Minibinder variants against ribosomal protein bS6

This site on the small ribosomal subunit protein bS6 from Chloroflexota poses a mixed chemical problem. A binder must fit a sheet face where nonpolar side chains lie among charged ones, along with a strand edge and a neighbouring loop.

Target sequence: MREYEVVVIVQPDLDDTAFADVVGRISGWIKDSGGEVSKTDVWGKRQLAYPIRKYNEGQYFLMNVKMAPTFGTELDRNLRFLEPVIRYMLVAK

Starting minibinder, 93 residues: NNEPPEFILNMSKEEAEGLAKGAEEYAEKNGVKYEDLSLENLKEVLKEYKDEPYASVLEMMVAFLEKVKDPKRKRLAARGQLRAIKEFLEANQ

In silico complex, binder last:
Amino acid sequence: MREYEVVVIVQPDLDDTAFADVVGRISGWIKDSGGEVSKTDVWGKRQLAYPIRKYNEGQYFLMNVKMAPTFGTELDRNLRFLEPVIRYMLVAK
Amino acid sequence: NNEPPEFILNMSKEEAEGLAKGAEEYAEKNGVKYEDLSLENLKEVLKEYKDEPYASVLEMMVAFLEKVKDPKRKRLAARGQLRAIKEFLEANQ
Repeated sequence: MREYEVVVIVQPDLDDTAFADVVGRISGWIKDSGGEVSKTDVWGKRQLAYPIRKYNEGQYFLMNVKMAPTFGTELDRNLRFLEPVIRYMLVAK
Repeated sequence: NNEPPEFILNMSKEEAEGLAKGAEEYAEKNGVKYEDLSLENLKEVLKEYKDEPYASVLEMMVAFLEKVKDPKRKRLAARGQLRAIKEFLEANQ
């Protein structure tokens, strides 16, 4: 297991319940892989320097996670297909 | 290759190409190696090229680096992000 930081930008039109569901799904994927999520840091809604899709703002959060490095590729794939997620970055610590 | 990725940036080929080019032009102009571009350097690239499609990728990179408090980690993360852009382009040629 290695530590990662996962930055996620989600579309701005999610209510609190929908936003929590996105966080919960990502957390669930990590936990199901045998990993863990130690912290979720919500940065809030921010203006985007350049629009992503049709959105001029996005909701940012950062997750501190432990997961197998080999799961990073699967997490990348899963994030790519999670509709509310408009951009993301995975960073190994 | 069997090594797990240290950084994954969600970006298009066009965004990666533009960002690499803009960052390389900045580095050359200022006598700095591409991989040694600092957070302050990246903020200047973002400011100069805010109307470019890749600005949203660069903005996410900058936002993350601003949250990293340890200077050594910040430098390593910046270098890793910059390497990841080049590695993405090599993989997608």

All structures and binding verdicts here are computed, not measured. Mutations refer to the binder, and each candidate is compared with the parent, the best design so far.

1. N10I and E59F replace loop residue Asn10, which hydrogen-bonds to target Arg87 and Tyr88, and Glu59 in helix 3, which meets target Leu48 and Ala49. Predicted binding is judged far worse than the parent's. No reliable pose emerges, so a need for polarity at either position is only an inference.

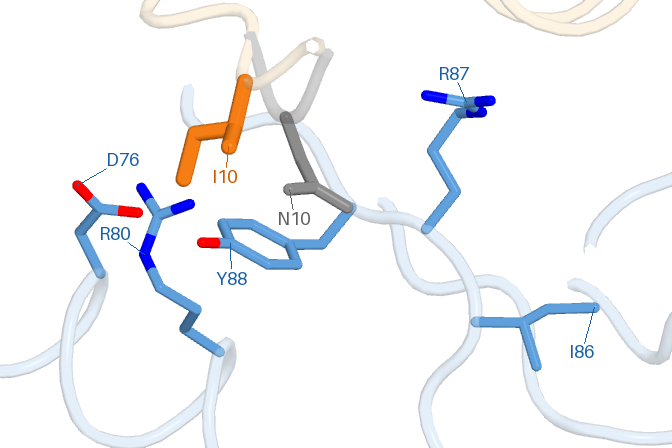
N10I laid onto the parent's pose near target Arg87 and Tyr88, with the old side chain gray, the new one orange and target residues blue. Dashes in these pictures mark polar contacts in a single prediction; the text goes by what most predictions agree on, which may be fewer bonds.

2. D51F and M60Q alter a loop aspartate that grazes target Tyr50 and a helix 3 methionine nestled among target Val7, Ile9, Arg87, Tyr88 and Met89. The computed verdict is strongly destabilizing for binding. The complex cannot be modelled with confidence. Burying an amide in that largely nonpolar patch is a plausible cause, though D51F may contribute.

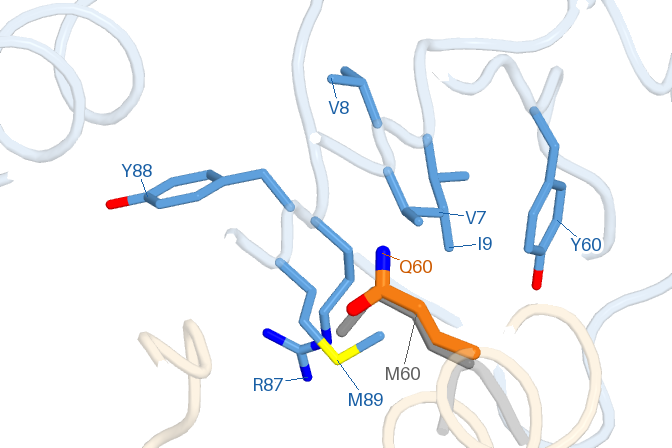
M60Q among target Val7, Ile9, Tyr88 and Met89.

3. F7Y and E15P change a strand residue touching target Val91 and a helix 1 glutamate salt-bridged to target Arg87. With both in place, the binder is predicted to fall far short of the parent. Tyr7 keeps its contact, but the salt bridge disappears, and a new one from binder Glu66 to target Arg46 does not compensate. Proline may also distort the helix.

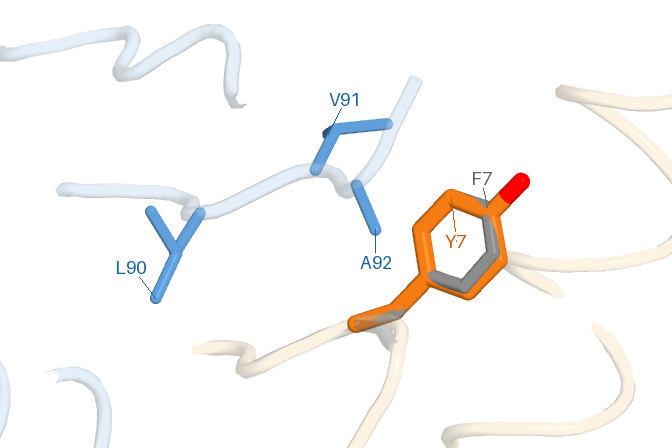
F7Y beside target Leu90, Val91 and Ala92.

4. F7Y, beside target Val91, now accompanies S56L in helix 3, where serine touches target Ile52 and hydrogen-bonds to Arg87. Binding is expected to fall. Leucine reaches target Leu48 but makes no hydrogen bond, and binder Val57 loses target Arg87. Position 56 may prefer a compact polar group, although neither mutation is tested alone.

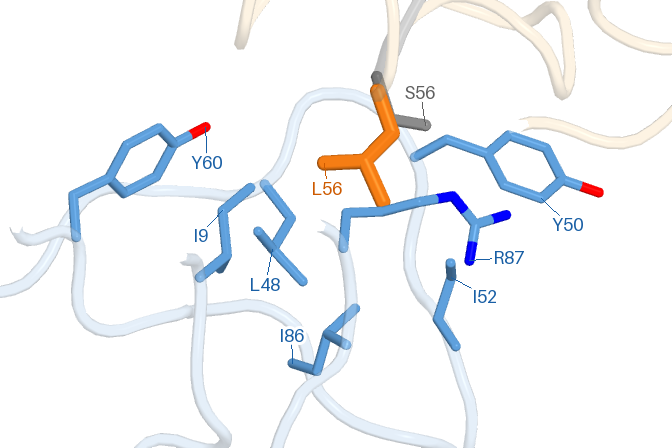
S56L near target Leu48, Ile52 and Arg87.

5. E52G and K67Y affect a loop glutamate brushing target Tyr50 and a helix 3 lysine lying against target Trp43. Together they push predicted binding upward, and this candidate becomes the parent. Gly52 stays peripheral, while Tyr67 touches both target Trp43 and Leu62. The ring plausibly covers this nonpolar surface better, but the gain belongs to the pair.

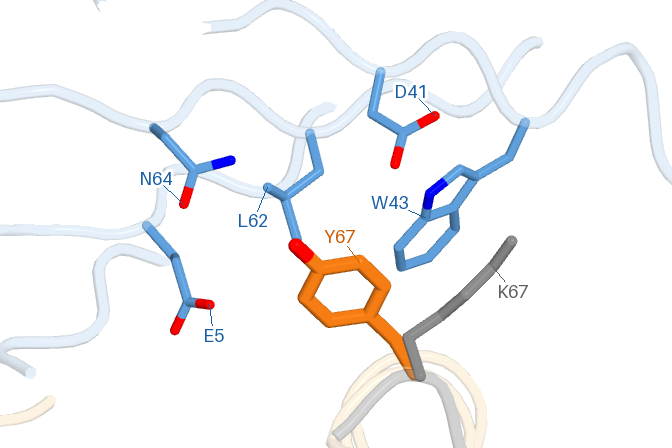
K67Y beside target Trp43 and Leu62.

6. N10H changes the residue bonded to target Arg87 and Tyr88, and G52E restores glutamate near target Tyr50. Against the parent, modelled binding is judged far better, and both mutations carry forward. His10 keeps the same backbone hydrogen bonds. Binder Phe7 gains target Met89, while binder Glu6 loses its salt bridge to target Arg2. These contacts do not explain so large a gain.

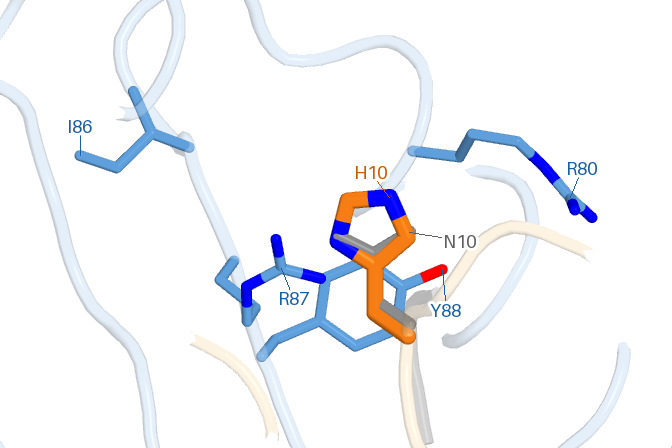
N10H near target Arg80, Arg87 and Tyr88.

7. I8T and S56A replace a strand isoleucine resting on target Leu90 and the serine bonded to target Arg87. The prediction is that they destabilize binding. Thr8 retains the backbone pairing but loses the side-chain contact, and Ala56 touches target Ile52 without any hydrogen bond. Either loss could be responsible.

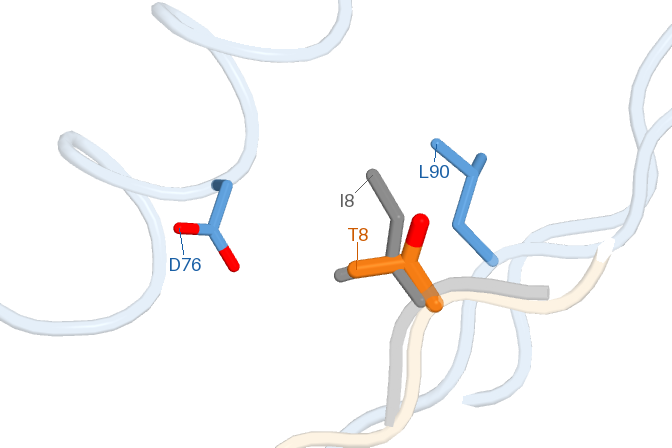
I8T beside target Asp76 and Leu90.

8. F7V shrinks the strand residue touching target Met89 and Val91, while Y54F alters a helix 3 residue with no lasting target contact. The resulting binder is predicted to outperform the parent, and replaces it. Val7 keeps both neighbours, and Phe54 stays off the interface. Binder Ile8, Ser56 and Met60 gain target Asp76, Tyr50 and Val7, respectively. Valine's preference for strands may improve the seating, or Phe54 may act through the fold.

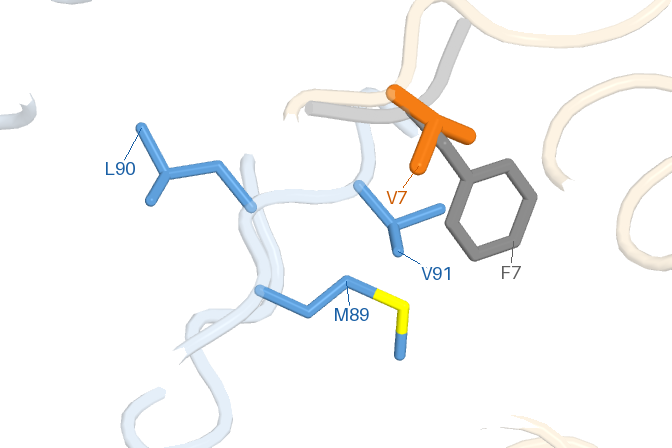
F7V beside target Met89, Leu90 and Val91.

9. H10N and Y67R exchange the histidine at target Arg87 and Tyr88 and the tyrosine at target Trp43 and Leu62. Binding is expected to hold, and the parent stays. Asn10 preserves the backbone bonds, while Arg67 keeps target Trp43 and trades Leu62 for a salt bridge to Asp41. Both swaps may be tolerated, or their effects may cancel.

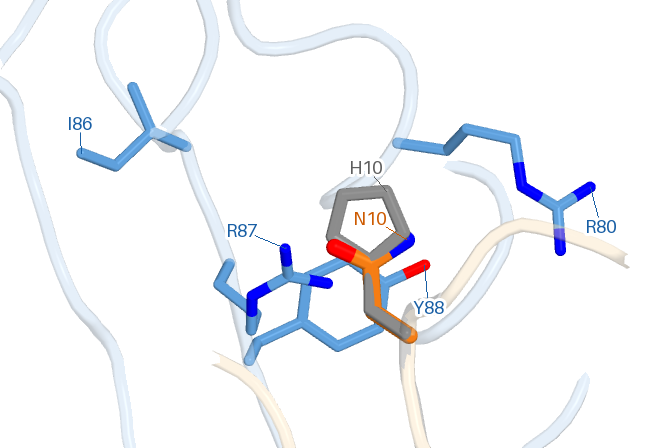
H10N near target Arg80, Arg87 and Tyr88.

10. M61R and Q81L change a helix 3 methionine that makes no persistent target contact and a helix 4 glutamine touching target Met89. They drive predicted binding sharply downward. Arg61 now reaches target Met89, and Leu81 does not. Placing a charge against this nonpolar residue, or disturbing the binder's own packing, could account for the drop.

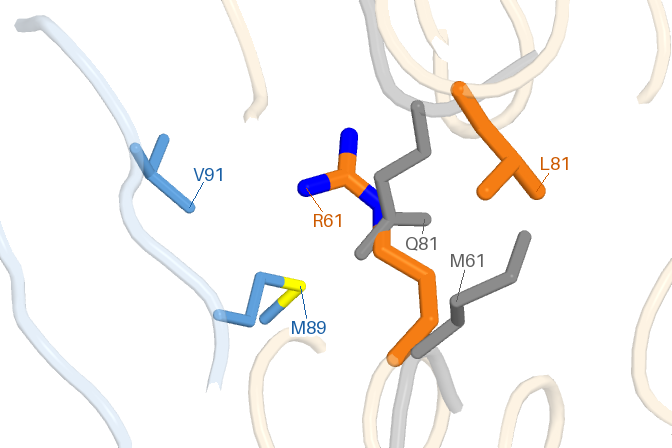
M61R and Q81L near target Met89 and Val91.

11. A20L in helix 1 lies off the interface, while E59Q changes the glutamate that touches target Leu48 and bonds to the Ala49 backbone. Computed binding is judged equivalent, so neither is kept. Leu20 remains out of contact, and Gln59 adds a hydrogen bond to the backbone of target Gln47. Hydrogen bonding may matter more here than charge.

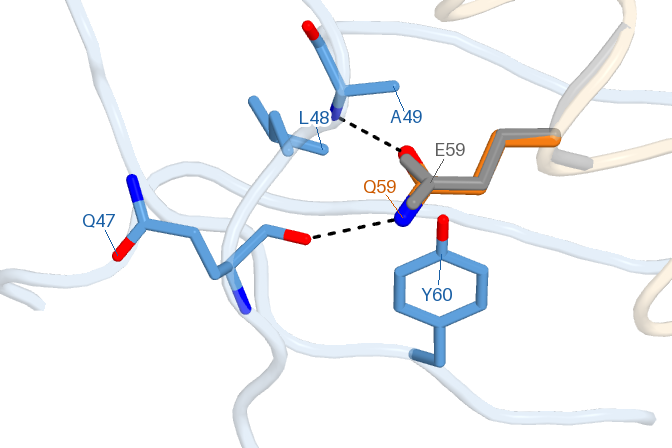
E59Q beside target Gln47, Leu48 and Ala49.

12. M60F and Q81M replace the methionine over target Val7 and Ile9 and the glutamine at target Met89. The modelled effect on binding is neutral, leaving the parent unchanged. Phe60 keeps the methionine's partners and adds target Tyr60, and Met81 still meets target Met89. The patch apparently accepts a larger hydrophobic group.

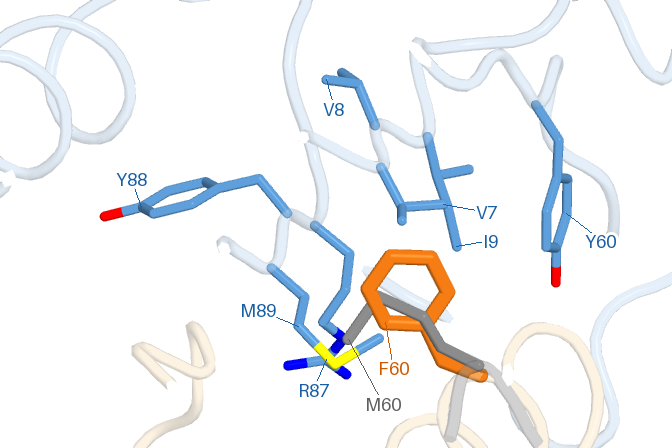
M60F among target Val7, Ile9, Tyr60 and Met89.

13. E6P alters a loop residue paired with the backbone of target Ala92, and S56D alters the serine contacting target Tyr50, Ile52 and Arg87. With these in place, the binder is predicted to match the parent, which is retained. Pro6 keeps the pairing. Asp56 hydrogen-bonds to the backbone of target Ala49 and Tyr50, perhaps making up for the lost Arg87 bond.

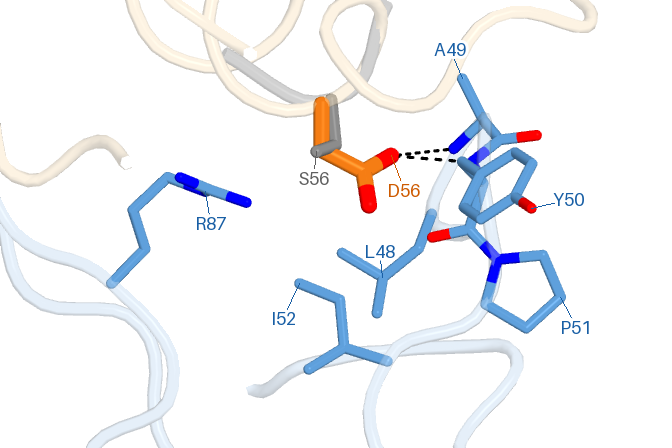
S56D near target Ala49, Tyr50, Ile52 and Arg87.

14. M11R and M60H replace a loop methionine skimming target Arg87 and the methionine over target Val7 and Ile9. Binding is expected to fall steeply. Arg11 sits near the like-charged target Arg80. His60 bonds to the backbone of target Val7 but brings a polar ring into nonpolar surroundings. Repulsion and the cost of shedding water are both plausible causes.

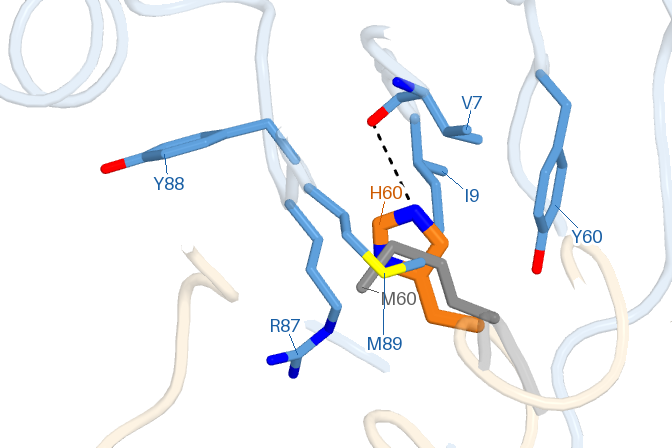
M60H among target Val7, Ile9, Tyr88 and Met89.

15. H10Q and E59Q change the residues bonded to target Arg87 and Tyr88 and to target Ala49, respectively. Predicted binding moves essentially nowhere, and the parent stands. Gln10 preserves the backbone bonds, and Gln59 adds hydrogen bonds to target Gln47 and Tyr60. These may simply replace bonds to water.

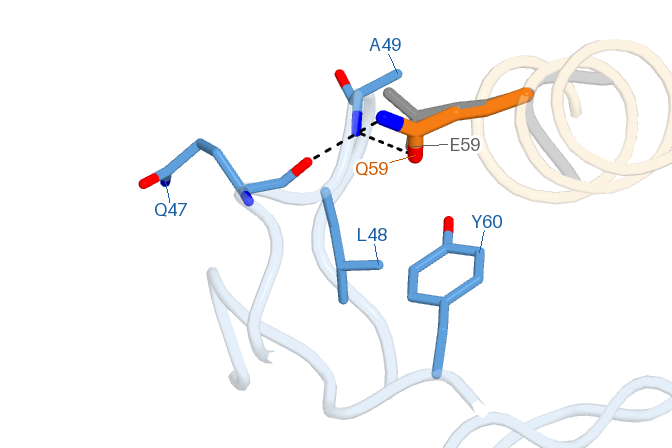
E59Q near target Gln47, Ala49 and Tyr60.

16. E6N and E52N replace two loop glutamates, one paired with target Ala92 and one at the fringe of target Tyr50. Predicted binding is judged equivalent, and neither is adopted. The contacts persist, suggesting that neither charge matters much.

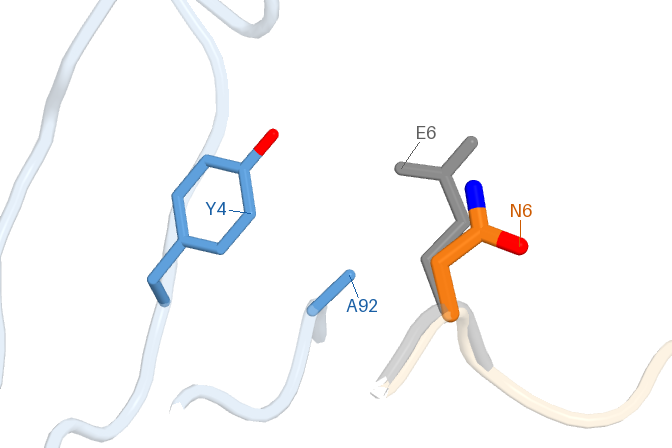
E6N beside target Tyr4 and Ala92.

The best design overall is candidate 8, which differs from the start by F7V, N10H, Y54F and K67Y and is predicted to bind far better.

Final sequence: NNEPPEVILHMSKEEAEGLAKGAEEYAEKNGVKYEDLSLENLKEVLKEYKDEPFASVLEMMVAFLEYVKDPKRKRLAARGQLRAIKEFLEANQ

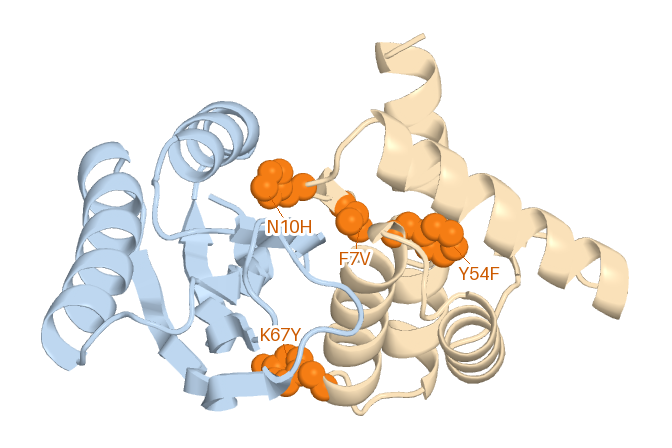
The final complex, with the target pale blue, the binder pale orange and side chains that differ from the start as orange spheres.

The predictions favor a binder that pairs its backbone at positions 6, 8 and 10 with target Ala92, Leu90 and Tyr88. Along that stretch they favor valine at 7, isoleucine at 8 and a polar residue such as histidine at 10. Helix 3 covers the sheet with hydrophobic side chains, methionine or phenylalanine at 60 and the unvaried Phe64, while tyrosine or possibly arginine at 67 lies against target Trp43. Around the rim, the better designs keep serine or aspartate at 56, glutamate or glutamine at 59, and Glu15 opposite target Arg87.

Because the mutations come in pairs, the cautions are tentative. The predictions disfavor polar groups at 8 and 60, nonpolar ones at 10, 56 and 59, proline at 15, and arginine at 11 or 61.